# Tuning a nanobody against a DUF3168 protein

The target is a DUF3168 domain-containing protein, or possibly one domain of it. Its site is mostly helical, with a short loop, and mixes hydrophobic and charged side chains.

Target sequence: MDPQQEIFTELRARLLRLFPNSVYDGALPDASTPYPFLYLGESTADDDANKSAVFGEVTQSVHVWMADVKKRGTLSSMMLDVKKVARAINRTKNFQWQVSGIHQTILPDKTTKTPLLHGVVEMTFSFS

Starting nanobody, the binder: EVQLVESGGGLVQAGGSLRLSCVASGITVSTSLLAWYRQPPGNERDWVATIVLSFTLYADSVKGRFTVSRDNAKNTLYLQMNSLEPEDTATYYCWDLKSDIWGQGTLVTVSS

In silico complex, binder last:
């Protein structure tokens, strides 16, 4: 079983259970999509093995877009929600998980006519 | 041990109101990520509302009629349901993200 796929699927499922109409992956949603929304972005995986077990880390990003630049506190709170979701995942079908690191960034997004706030939560999940 | 107990369901006429309670133990409702779902007879569970740290979200079918709130002193999540319609008939469940625990559910029947 692929640990990268297992943690992606579980993270997506939990986020969708909280935000059923606001979680995307693959292609970014179209311009009419209501803000805020979440997007599961880049993922990388590294594993190692000994004679008894496979273990390693998966890094998965979650992006949050917010339409109102005055709502930095709301964005920060939503990024905390994402971190709580990630930390709640302790096991999937074939692996046990622990969040071993989080890197977060808040950026202005100037790719649209109306400025957006863009949060990135990059979470590293250790598996065994 | 985490436990969620829903109550407040019952039979109500269309246009009426009910308030459901989800009493929690083993978690702190004020800082928890929580959701209400409902399961109509013979159907799958449908999302109703979510309360997170930053805001509350509602399904389009209940927006404007239902309100989620927390009572931190009683460690309880509420769902206030107004202008009830027969289509709101379902067993209502609360769900806690961290524990991944569902309550036992409380039945709401809306008669026409």

Structures and changes in binding all come from computation, not experiment. Residues are numbered sequentially along each chain, without an antibody scheme. Each step is compared with the working design, the best so far.

## 1. L53R

Q: What does L53R do in the binder's CDR2?

A: It is predicted to impair binding severely. L53 rests against target D81 and K84, its backbone hydrogen-bonding to D81. The variant has no reliable pose, perhaps because arginine brings positive charge beside K84.

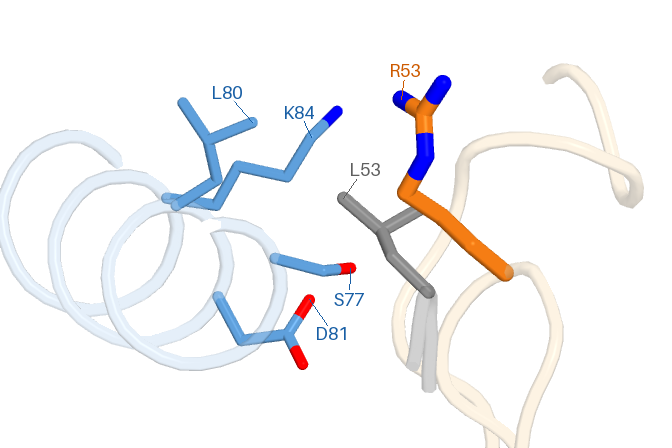
L53R overlaid on the earlier pose near S77, L80, D81 and K84, with the old side chain gray, the new orange and target residues blue. Throughout, dashed lines are the polar contacts of just the one model drawn; the discussion ignores those that don't recur across predictions.

## 2. L33Y

Q: How does L33Y fare in CDR1?

A: The mutation is predicted to impair binding greatly. L33 nestles among target L18, D81 and K84. Tyrosine may be too bulky there, though its placement is uncertain.

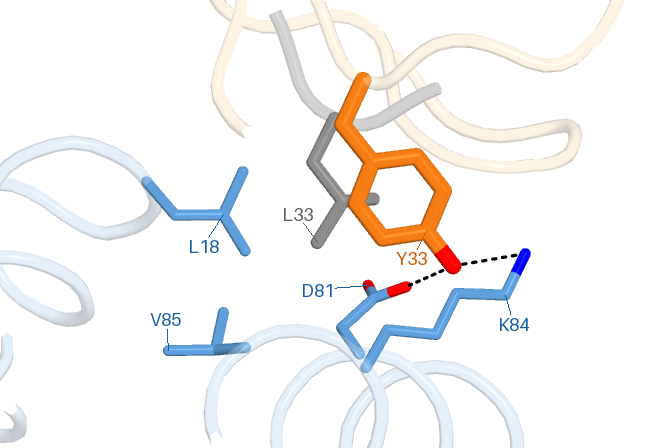
L33Y with target L18, D81, K84 and V85.

## 3. L57W

Q: What follows from L57W in CDR2?

A: Binding is predicted to be badly impaired. L57 leans on F19 in the target's loop. Tryptophan's double ring may not fit, but no dependable pose shows this.

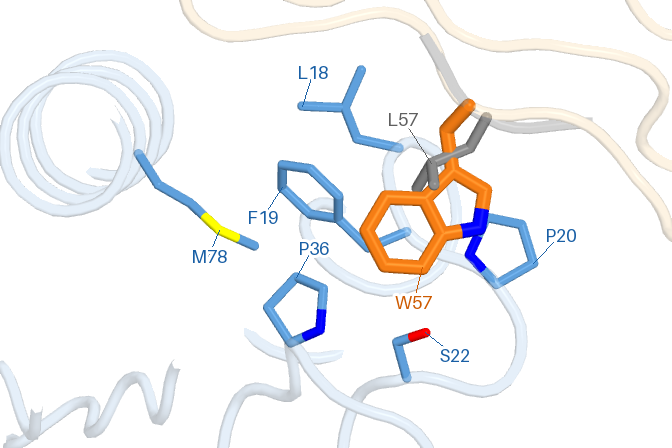
L57W near target L18, F19, P20 and M78.

## 4. T31Y and A35D

Q: What happens with T31Y and A35D, both in CDR1?

A: Together they are predicted to impair binding sharply. T31 hydrogen-bonds through its backbone to target K84, while A35 only grazes R17. The new pose is unclear, and neither mutation can be singled out.

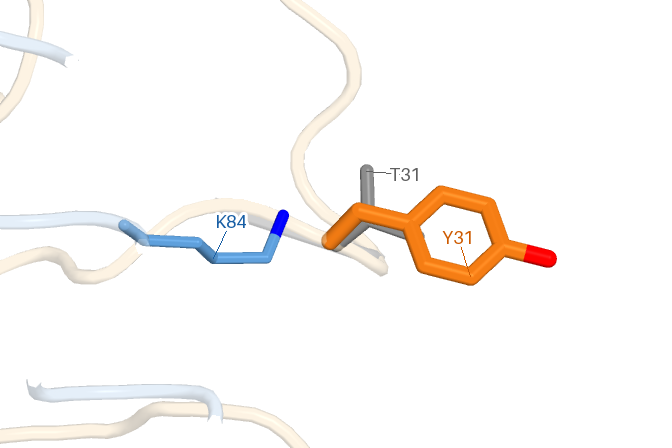
T31Y overlaid on the earlier pose beside target K84.

## 5. L33T

Q: How does the smaller, more polar side chain of L33T compare?

A: It is predicted to impair binding heavily, and the pose is doubtful. Threonine probably cannot fill leucine's space among target L18, D81 and K84. With tyrosine also disfavored, the fit seems to need an intermediate size.

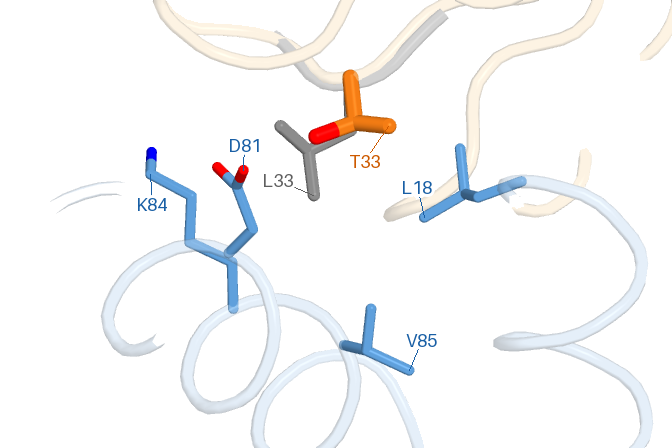
L33T overlaid on the earlier pose with target L18, D81, K84 and V85.

## 6. L34P

Q: What about L34P, next along CDR1?

A: This is predicted to impair binding severely. L34 hardly reaches target L18, so contacts explain little. Proline removes a backbone hydrogen-bond donor and may distort the binder, which cannot be placed reliably.

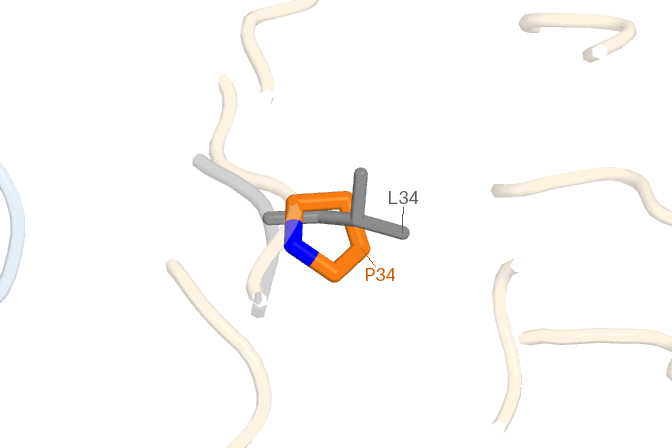
L34P overlaid on the earlier pose, with no target residue near enough to draw.

## 7. L33F and F55Y

Q: What comes of pairing L33F in CDR1 with F55Y in CDR2?

A: The pair is predicted to impair binding greatly, leaving the pose unresolved. L33 meets target L18, D81 and K84, and F55 lies against F19 and M78. Crowding at binder position 33 would agree with step 2, but the added hydroxyl at 55 could also matter.

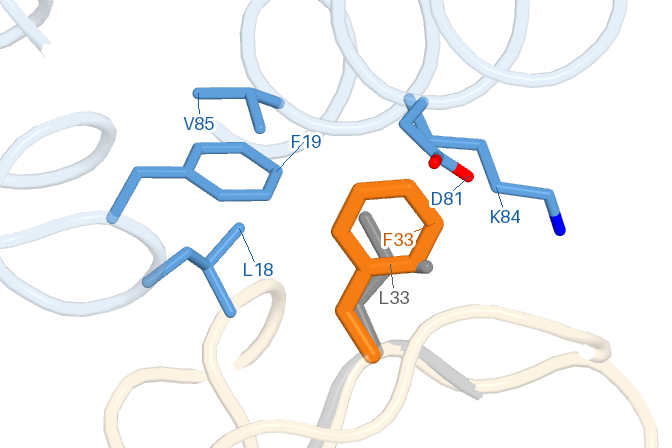
L33F overlaid on the earlier pose with target L18, F19, D81, K84 and V85.

## 8. W95Q

Q: How does CDR3 respond to W95Q?

A: The change is predicted to impair binding drastically. W95 covers target R17 and L18, and a broad aromatic face suits both arginine and leucine. Glutamine likely cannot replace that surface, and no credible pose emerges.

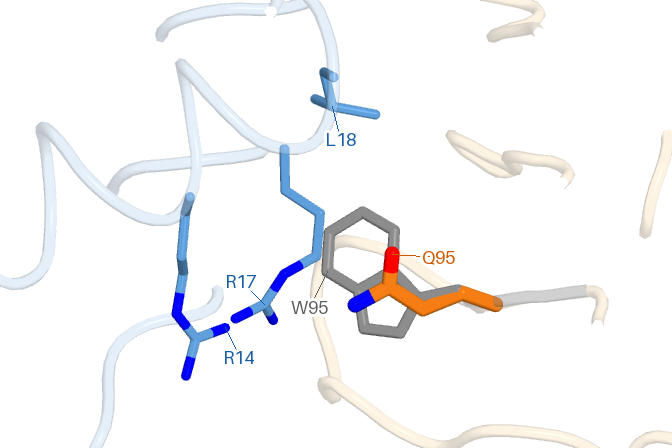
W95Q overlaid on the earlier pose with target R14, R17 and L18.

## 9. L97N

Q: What is the effect of L97N, also in CDR3?

A: It is predicted to improve binding greatly and joins the working design. L97 touches target R14, L18 and V85. N97 retains only V85 among these packing partners, along with the backbone hydrogen bond to R14.

In CDR2, V52 now reaches target L18, while S54 gains contact with M78 and a backbone hydrogen bond to D81. The smaller, polar residue may let the binder settle more closely.

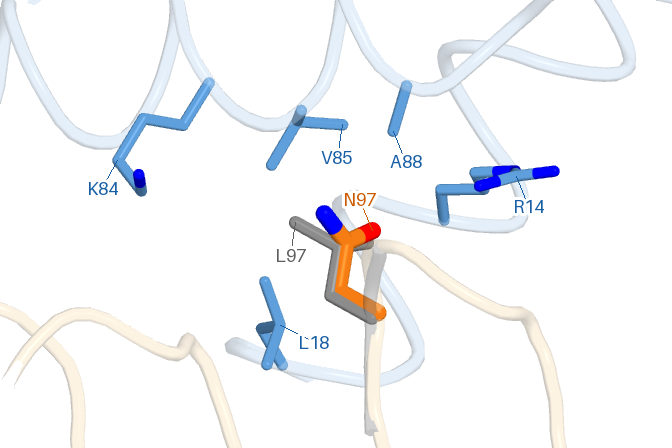
L97N with target R14, L18, K84, V85 and A88.

## 10. T31D and L34F

Q: Where do T31D and L34F take the design?

A: These CDR1 mutations are predicted to improve binding, and both are kept. D31 preserves the backbone hydrogen bond to target K84, F34 still only brushes L18, and binder V52 loses touch with L18. The contacts do not explain the gain. Aspartate may complement K84's charge, but neither mutation is tested alone.

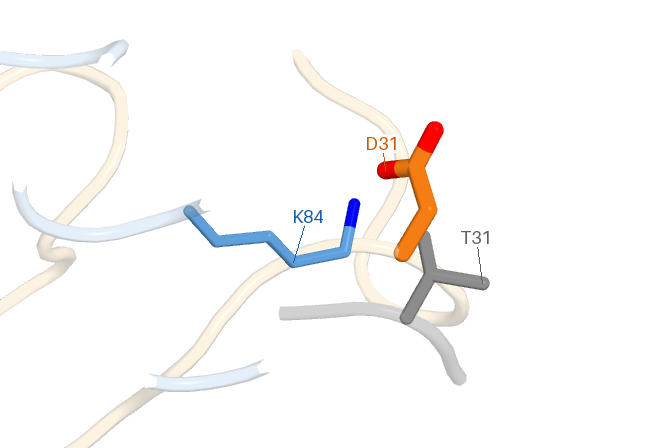
T31D beside target K84.

## 11. F34I and D100Y

Q: What results from F34I in CDR1 with D100Y in CDR3?

A: Binding is predicted to be strongly impaired, with no trustworthy pose. F34 scarcely meets target L18, whereas D100 now forms salt bridges with R14 and R17, despite the like charge of nearby E10. Losing those bridges is a plausible cause, though F34I may contribute.

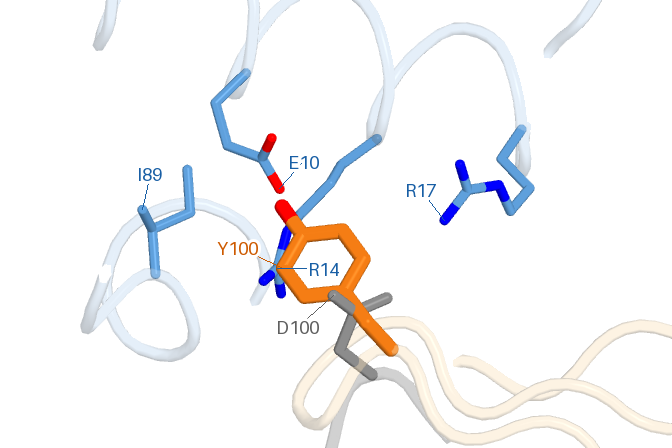
D100Y overlaid on the earlier pose with target E10, R14, R17 and I89.

## 12. T50V

Q: What does T50V do in CDR2?

A: It is predicted to leave binding about the same and is not kept. T50 touches target L18 and hydrogen-bonds to its backbone. Valine gives up that bond but contacts both L18 and P20. Binder V52 and N97 also reach L18, while L57 leaves F19. These gains and losses appear to cancel.

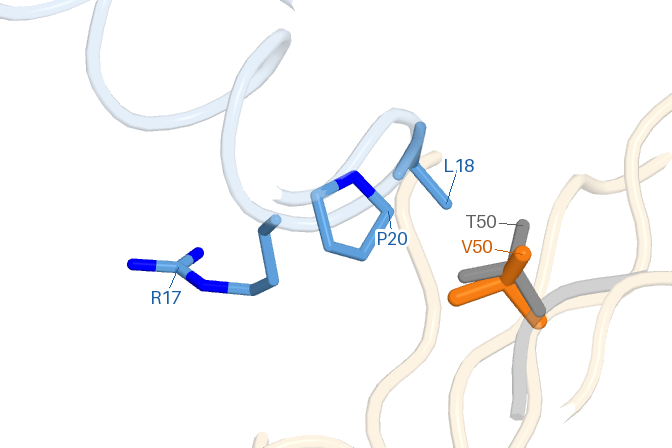
T50V with target R17, L18 and P20.

## 13. L57H

Q: How does L57H fare in CDR2?

A: It is predicted to impair binding severely, and the pose becomes uncertain. Histidine's polar ring is probably a poorer partner than leucine for the hydrophobic target F19.

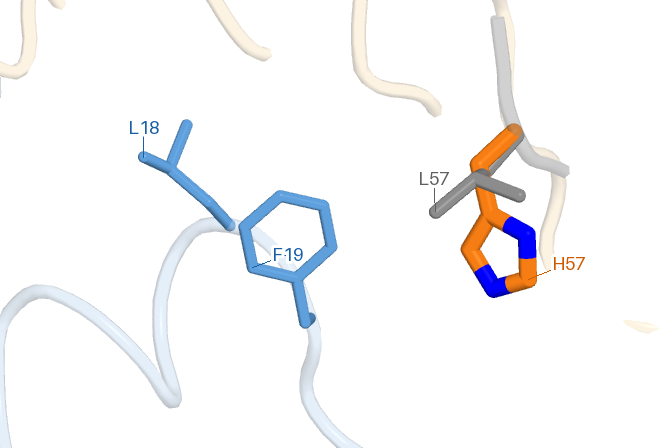
L57H overlaid on the earlier pose with target L18 and F19.

## 14. D31S and N97D

Q: What happens when D31S in CDR1 accompanies N97D in CDR3?

A: The combination is predicted to impair binding sharply, with no convincing pose. D31's backbone bonds to target K84. N97 bonds to R14, touches V85 and by now also hydrogen-bonds to K84's backbone. Aspartate lacks asparagine's side-chain donor, which may matter there, but so may the charge lost at binder position 31.

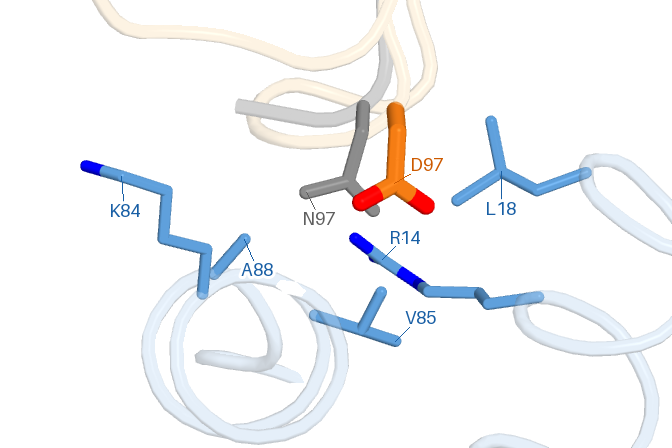
N97D overlaid on the earlier pose with target R14, L18, K84, V85 and A88.

## 15. F55G

Q: What follows when F55G removes a CDR2 side chain?

A: The mutation is predicted to improve binding and enters the working design. F55 lies against target F19 and M78, while G55 makes no lasting contact. Binder V52, however, regains L18. Glycine may ease the CDR2 turn or relieve crowding.

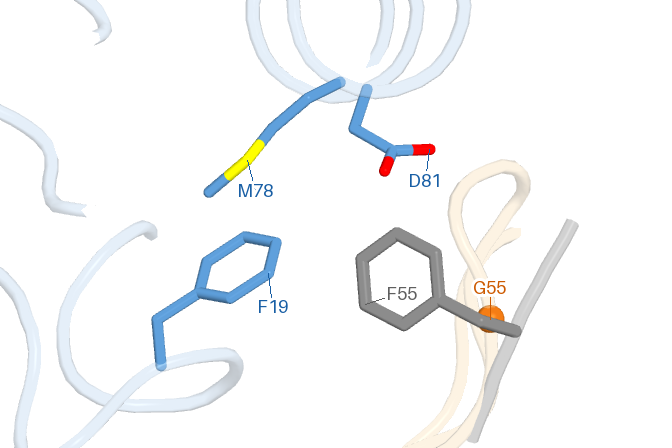
F55G with target F19, M78 and D81.

## 16. L53V and L57F

Q: What do L53V and L57F do together in CDR2?

A: Binding is predicted to stay essentially unchanged, so neither is kept. V53 retains target L80, K84 and the backbone bond to D81, trading packing against D81 for S77. F57 meets F19 as leucine does. Both positions seem to accept these nonpolar substitutes, although opposing effects could be hidden.

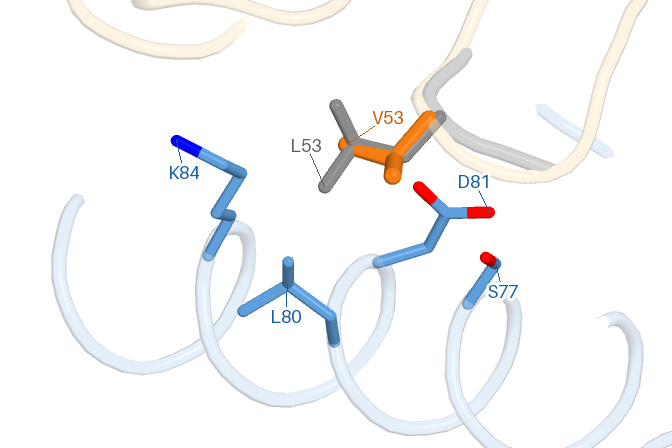
L53V with target S77, L80, D81 and K84.

## The resulting design

The best design, from step 15, carries T31D, L34F, F55G and L97N. It is predicted to bind far better than the start, with a confidently modelled interface.

Final sequence: EVQLVESGGGLVQAGGSLRLSCVASGITVSDSLFAWYRQPPGNERDWVATIVLSGTLYADSVKGRFTVSRDNAKNTLYLQMNSLEPEDTATYYCWDNKSDIWGQGTLVTVSS

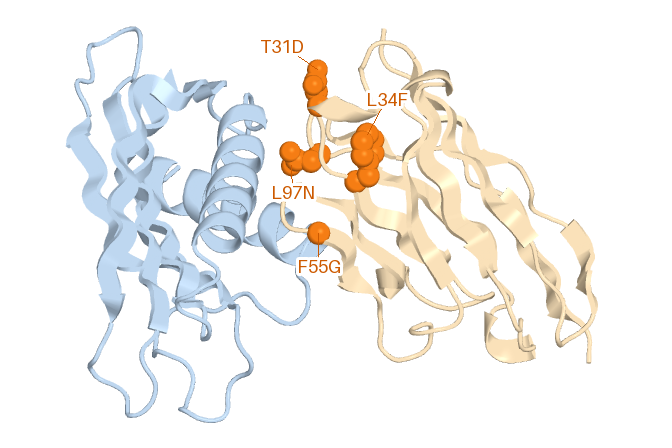
The final complex, with the target pale blue, the binder pale orange and side chains changed from the start as orange spheres.

## What this target wants

The predictions favor closely fitted nonpolar cover for target L18, F19 and P20. Binder L33 and W95 appear central, supported by V52 and framework W47. Position 57 suits leucine and perhaps phenylalanine, 53 suits leucine and perhaps valine, and 50 takes threonine or valine.

Around that core, they favor polar partners: binder N97 and D100 toward target R14, D100 and framework Y37 toward R17, S54 toward D81, and D31 and N97 toward K84. The support for D31, like F34, comes only from paired mutations. Glycine is preferred to phenylalanine at binder position 55, so more contact is not always better.

In the binder, the predictions argue against tyrosine or threonine at 33, proline at 34, arginine at 53, tryptophan or histidine at 57, and glutamine at 95. Removing the charge at 100 or adding one at 97 also looks risky, though neither is tested alone.